# Editing a minibinder against an MGS-like domain-containing protein from Negativicutes

Target sequence: MTGFPEIMDGRVKTLHPFVHGGILAVRGNQTHEKALRELKITPIDLVAVNLYPFKETVANPNVTLAEAVEQIDIGGPAMIRAAAKNFKFVTVITNPVRYAEIAEKIQKDGAVDGMTRMRLAHEAFAHTADYDSAINAYLAGQLEK

Starting minibinder: GRLVTVRPRARNVEGREVVYRFEIDEDDPRAIEELFGLAELARRLEDYASPVDFPSPRAVVFRLR

Predicted structure:
Amino acid sequence: MTGFPEIMDGRVKTLHPFVHGGILAVRGNQTHEKALRELKITPIDLVAVNLYPFKETVANPNVTLAEAVEQIDIGGPAMIRAAAKNFKFVTVITNPVRYAEIAEKIQKDGAVDGMTRMRLAHEAFAHTADYDSAINAYLAGQLEK
Amino acid sequence: GRLVTVRPRARNVEGREVVYRFEIDEDDPRAIEELFGLAELARRLEDYASPVDFPSPRAVVFRLR
């Protein structure tokens, strides 16, 4: 998709304008559609993301700070938040329980309705807020040591 | 972790094969379930969506037809 190599030991691979341009483009906006065409960016309609498992990692009392930090997903939350921001056009799935329901809607209707996209966007922002809350709580505990 | 390769039957919008490379911890049953969930989502959408060639080991991305 991007043609840019993974760098920084894979920490930077989805943090790229082609990824986020495809997610964030406002459909029907002539400036945005011109940018997509000129840069050959594929518009994205559906994003399903599973974050690196931070909560599970820090539930292990033997985990080191370095190990916990390496499980902090940056690109995943960025994609989730971009897709959720653009819910007028983009379907975002952060809970695998939703996969079958959403697949059925696409199979039946060819699309996901706007109310469902808004509900998924709300769930996605709740998911990233919870993820950041877990990271914050972990670091607060490290500061108390 | 182990890399697991998934090749959707559907081609992308440019007509190219898409290859997903997921990283999983083989000893974590939740990670295995999540991988099967993503692969099954891609399979169910084969006739309705074009997969996007995407560098994440933990996401699938689609253009609807």

All structures and effects on binding described here are a model's predictions, presumably reasonable but not measured.

## 1. D53E

D53E, in the binder's fifth strand, ranked higher than the starting design. Aspartate had only grazed target M1, whereas the longer glutamate rested against it, so extra reach may have helped. Binder L38 also gained target A48, although binder F54 left target M1, V19 and M79. This candidate became the running best.

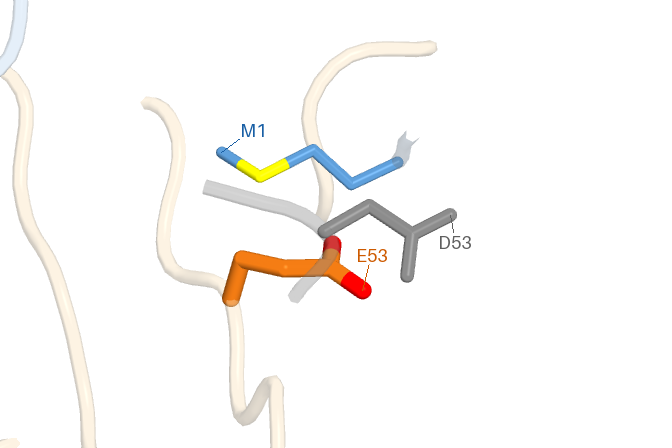
D53E beside target M1, with the old side chain gray, the new one orange and target residues blue. Each close-up shows one of several predicted models, with close polar atoms joined by dashes; the text counts only contacts that most of the models share.

## 2. V60A and F62Y

Together, V60A and F62Y in the sixth strand lowered predicted affinity and were dropped. Both positions kept their backbone hydrogen bonds, 60 with target A48 and 62 with target D45 and L46, but binder L38 lost touch with target A48. Alanine's lower strand propensity or tyrosine's added hydroxyl could have been responsible.

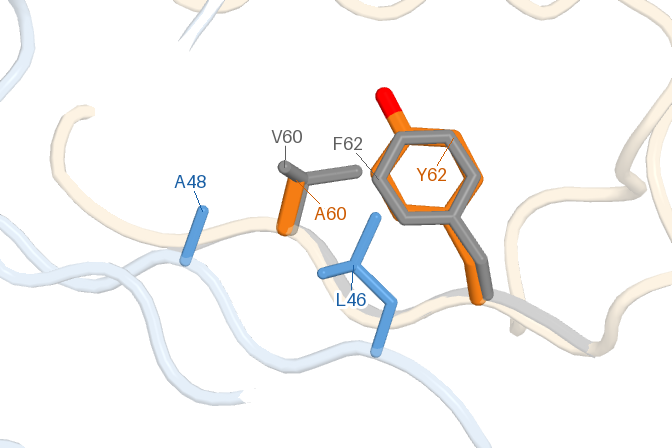
V60A and F62Y with target L46 and A48.

## 3. P55L

The fifth-strand edit P55L was predicted to bind better. Proline had touched only target T14, while leucine also reached M1 and V19. Its longer, branched side chain probably covered this largely nonpolar patch more fully. Nearby, binder A59 traded target V49 for M79. The edit joined D53E in the running best.

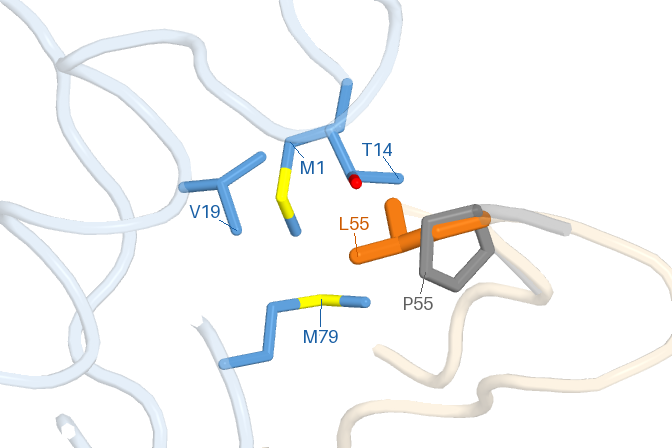
P55L with target M1, T14, V19 and M79.

## 4. F62N and R63P

With F62N and R63P in the sixth strand, the candidate ranked far lower, and the model could not place it reliably. Binder F62 had lain against target L46, and R63 had formed a salt bridge with target D45. Asparagine offers little nonpolar surface and proline disrupts regular strands, so either might have undermined the pairing with the target. Neither was kept.

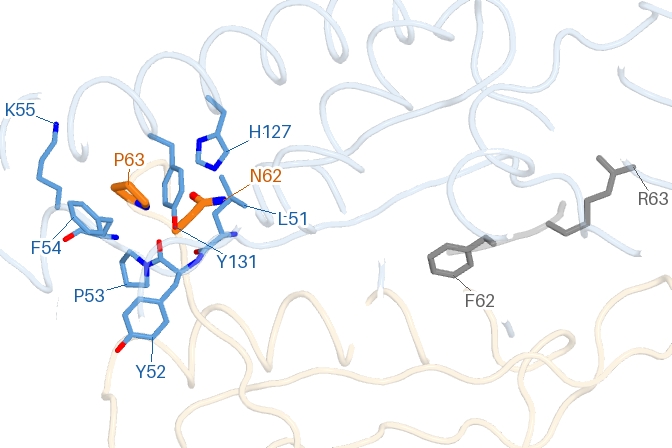
F62N and R63P laid onto the earlier design's pose, with target residues including L51, Y52, P53 and F54.

## 5. R16E

R16E left predicted affinity about the same. This third-strand position made no lasting contact with the target as either arginine or glutamate, which probably explains why reversing its charge mattered so little. The running best stayed as it was.

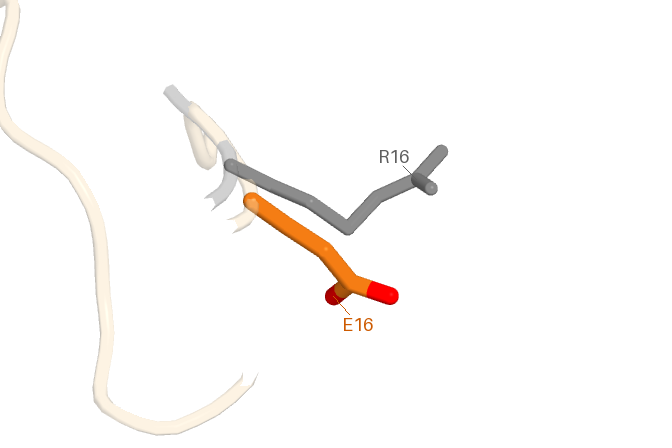
R16E, with no target residue close enough to be drawn.

## 6. L45Y

In the binder's first helix, L45Y was predicted to destabilize the complex greatly. Tyrosine kept leucine's contacts with target A103 and I106 and added L46, but neighbouring binder R44 lost a hydrogen bond to target Q107. The bulky, polar-tipped ring may have fitted poorly between the helix and the target despite touching more of it. Leucine was retained.

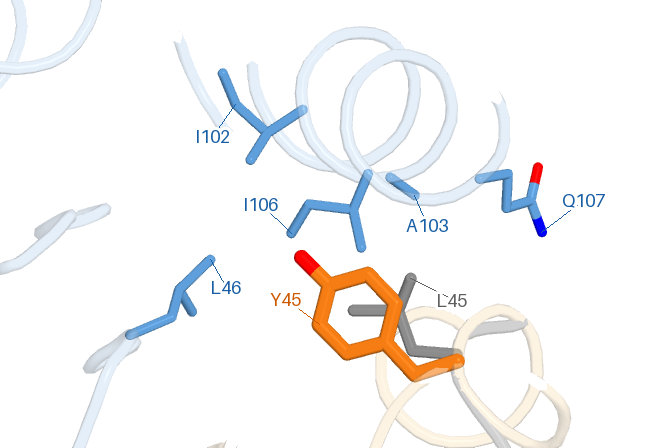
L45Y among target L46, I102, A103, I106 and Q107.

## 7. V61N

The candidate carrying V61N, in the sixth strand, was inferior by the score and was set aside. Valine had touched target M1, I44 and V47, of which asparagine kept only I44. Binder E53 and R44 also lost hydrogen bonds, to target M1 and Q107 respectively. A polar amide was probably a poor match for these hydrophobic surroundings.

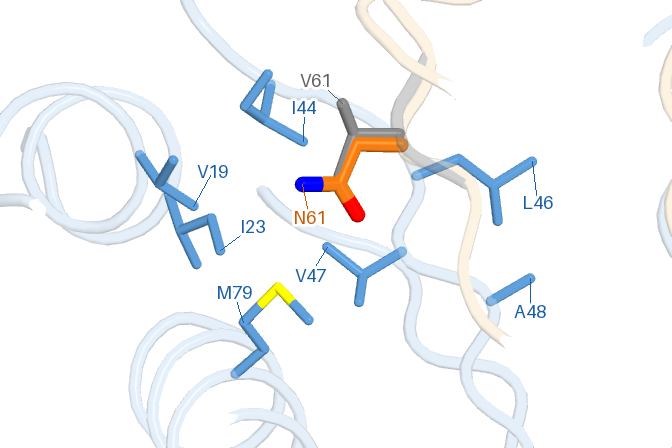
V61N with target residues including I44, L46 and V47.

## 8. V60W and L64K

Predicted affinity fell sharply with the sixth-strand pair V60W and L64K. Tryptophan preserved the backbone bond to target A48 but added no contact. Lysine gave up leucine's packing against target I106 and hydrogen-bonded to the backbone of target G110. That exchange may have been costly, though tryptophan's bulk could also have contributed. Both edits were discarded.

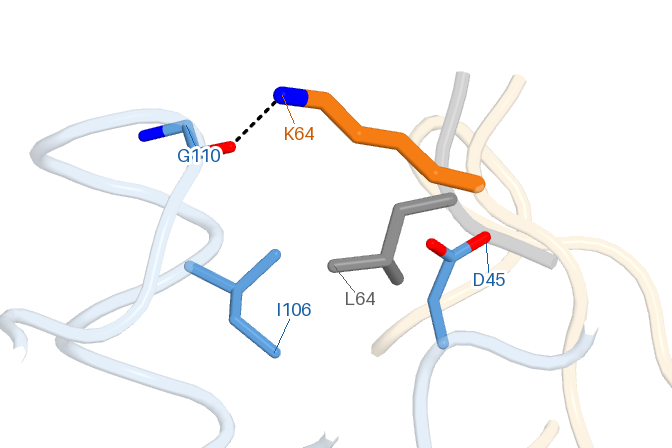
L64K with target D45, I106 and G110.

## 9. R58I and L64N

R58I, in the loop before the sixth strand, and L64N were together predicted to bind far worse. Isoleucine held the backbone bond to target N50 but lacked arginine's contact with target Y52. Asparagine stayed beside target D45 and lost I106. Each edit thus removed some packing, and their shares of the decline could not be separated. The running best was unchanged.

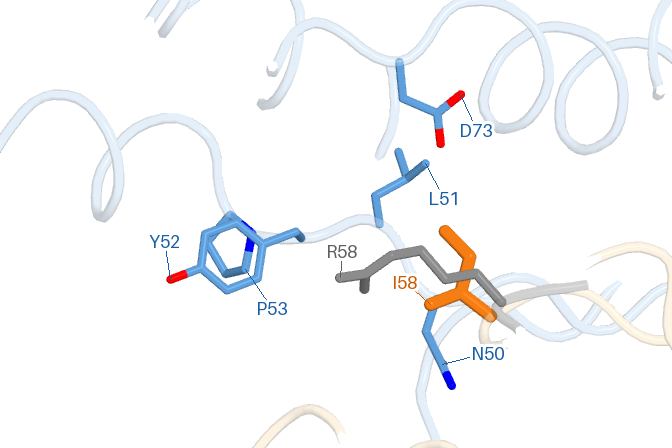
R58I with target residues including N50, L51 and Y52.

## 10. E53R and R58P

Combining E53R in the fifth strand with R58P in the following loop gave a much lower rank. Glutamate had by then both touched target M1 and hydrogen-bonded to its backbone, whereas arginine merely brushed target T2. Proline, which has no backbone NH to donate, lost the bond to target N50 and the contact with Y52. Binder L55 also left target M1 and V19, suggesting a wider loosening. The pair was dropped.

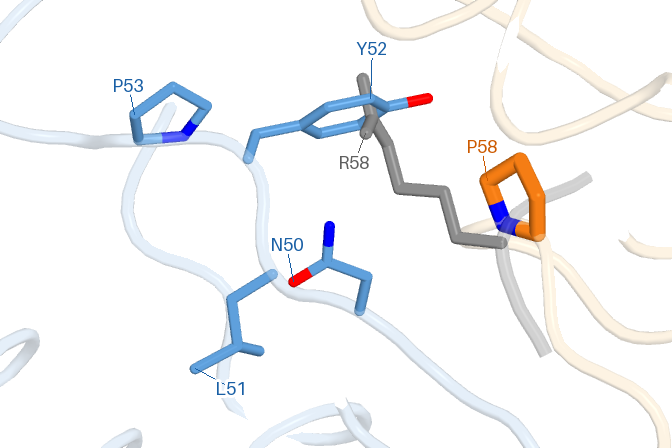
R58P with target N50, L51, Y52 and P53.

## 11. R30M and R63S

R30M in the first helix and R63S in the sixth strand made little difference to the ranking and were not adopted. Position 30 had no persistent target contact before or after. Serine replaced arginine's salt bridge to target D45 with a hydrogen bond to the backbone of target P43. The bridge may have been worth little, since binder R63 also sat near the like-charged target R27.

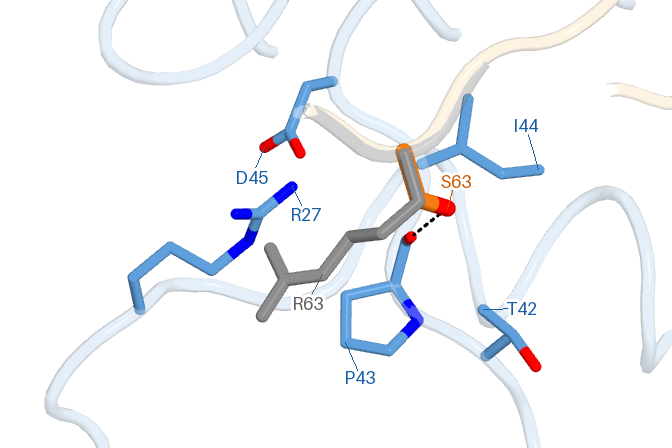
R63S with target R27, T42, P43, I44 and D45.

## 12. L41Y and E53M

The first-helix edit L41Y, made with E53M, caused a large decrease in predicted affinity. Tyrosine added target I93 and A103 to leucine's contact with Y99, but binder L38 lost target A48. Methionine still touched target M1 but lacked glutamate's hydrogen bond to its backbone. Crowding under the helix, the missing bond or both could explain the result. Neither edit was carried forward.

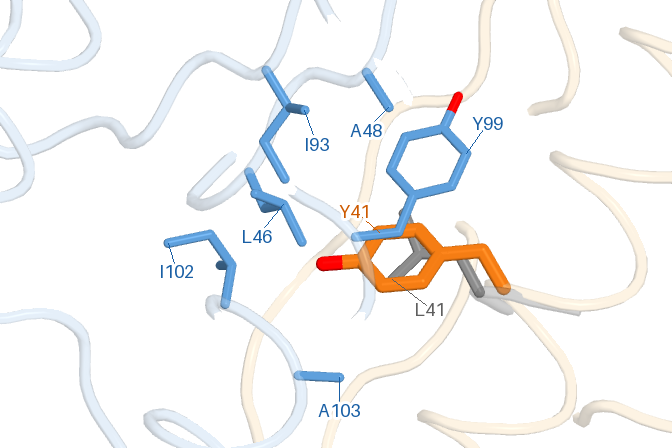
L41Y with target residues including I93, Y99 and A103.

## 13. V61A and L64N

V61A with L64N, both in the sixth strand, proved far inferior by the score. The small alanine kept target I44 but lost M1 and V47. Asparagine retained a backbone bond to target D45 without leucine's packing on D45 and I106. Thinning the hydrophobic contact at both positions probably weakened the strand's hold, and the candidate was discarded.

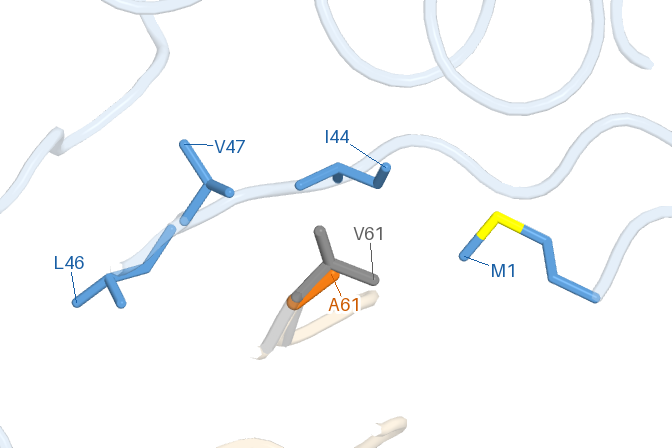
V61A with target M1, I44, L46 and V47.

## 14. V60A and L64D

On the same strand, V60A and L64D were predicted to destabilize the complex severely. Alanine kept the backbone bond to target A48. Aspartate left target I106, bonded to the backbone of target P43 and formed a salt bridge with target R27, while lying near the like-charged target D45. Lost packing and charge repulsion may have outweighed the new bonds, although V60A could have shared the cost. The running best stood.

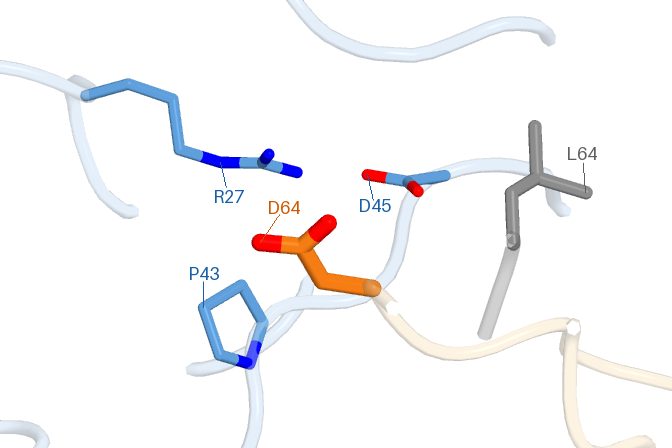
L64D with target R27, P43 and D45, the old binder laid onto the new pose.

## 15. E33R and F62M

With E33R in the first helix and F62M in the sixth strand, predicted affinity increased. Position 33 made no stable target contact in either form. Methionine, like phenylalanine, lay against target L46 and kept the backbone bonds to D45 and L46. Binder R63 lost both its salt bridge to target D45 and its closeness to target R27. These contacts did not clearly explain the gain, and neither edit could be credited alone. Both entered the running best.

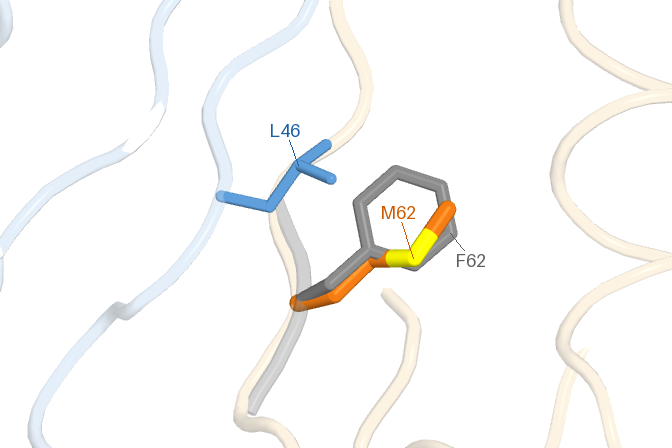
F62M beside target L46.

## 16. Y48H

Y48H, in the loop after the first helix, ranked lower than the running best. Histidine touched target I106 and Q107 just as tyrosine had, so the contacts offered no clear cause. Its smaller, more polar ring may have covered I106 less well. Tyrosine stayed.

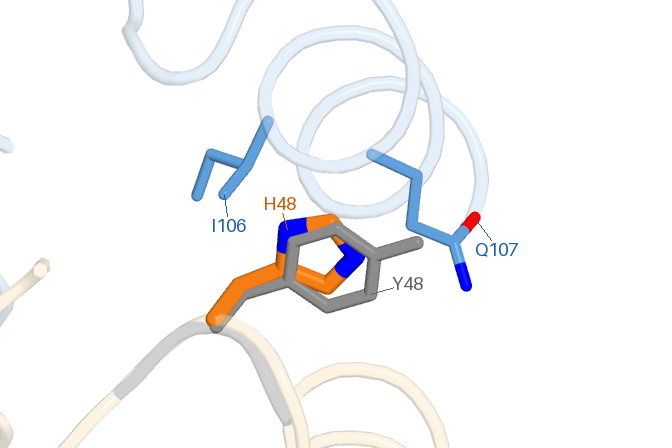
Y48H with target I106 and Q107.

## 17. V61F

The sixth-strand edit V61F was predicted to bind worse and was not kept. Phenylalanine retained valine's contacts with target I44 and V47 and added M1, V19, I23 and M79, while binder R63 lost target T42. Since asparagine had also fared worse here, the site seemed to prefer a compact nonpolar side chain. The large ring may have strained the fit.

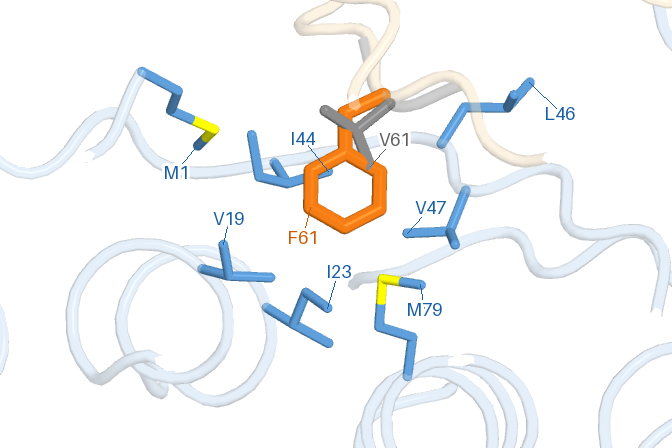
V61F among target M1, V19, I23, I44, L46, V47 and M79.

## 18. A59P

A59P, at the start of the sixth strand, ranked far lower and yielded no dependable binding arrangement. Alanine had only lightly touched target A48, V49 and M79, but it lay between binder R58 and V60, both backbone-bonded to the target. Proline's constrained ring probably distorted that stretch, and the edit was dropped.

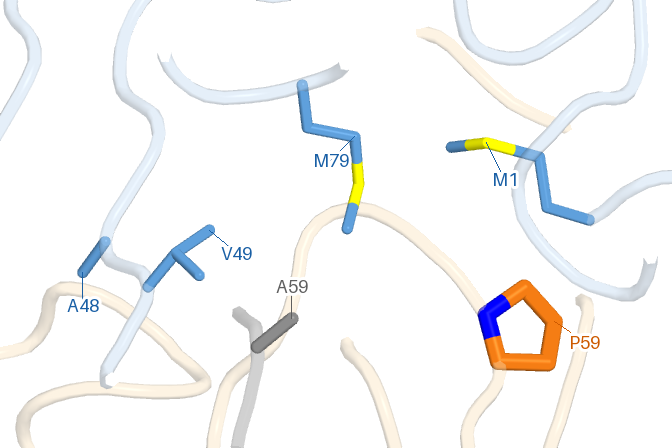
A59P laid onto the earlier design's pose, with target M1, A48, V49 and M79.

## The best design and what the target wants

The best design came from candidate 15 and carried E33R, D53E, P55L and F62M. It ranked far higher than the start, with a confidently predicted interface.

Final sequence: GRLVTVRPRARNVEGREVVYRFEIDEDDPRAIRELFGLAELARRLEDYASPVEFLSPRAVVMRLR

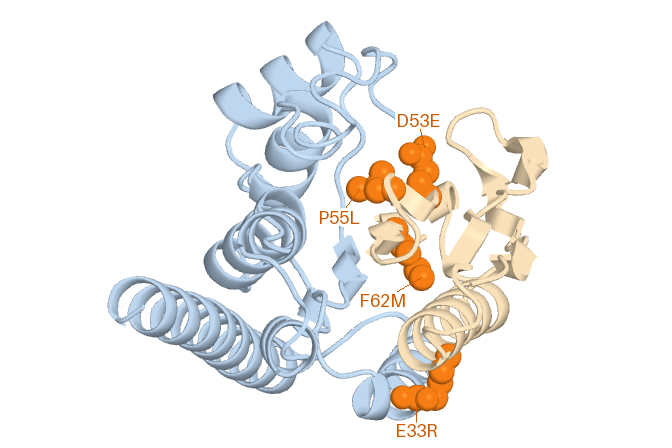
The final complex, with the target pale blue, the binder pale orange and side chains differing from the start as orange spheres.

The predictions favor a binder that pairs its backbone with the target's strand: binder 58 with target N50, 60 with A48, 62 with D45 and L46, and 64 with D45. Along this stretch, they favor compact valine at 61 against target I44 and V47, a nonpolar residue such as methionine at 62 against target L46, and leucine at 64 against target I106. R58 and V60 appear worth keeping, although they, like L64, were only changed in paired edits.

On one flank, the predictions favor glutamate at 53 beside target M1 and leucine at 55 over target M1, T14 and V19. On the other, binder L38, L41, L45 and Y48 cover the target helix bearing Y99, A103 and I106, while binder R44 hydrogen-bonds to target Q107. Positions 16, 30 and 63 appear more tolerant.

The predictions argue against proline at 59, and probably at 58 and 63, against polar replacements at 61 and probably 64, and against larger aromatic residues at 45, 61 and possibly 41. Those rings touched more of the target yet ranked lower, suggesting that fit matters more here than added contact.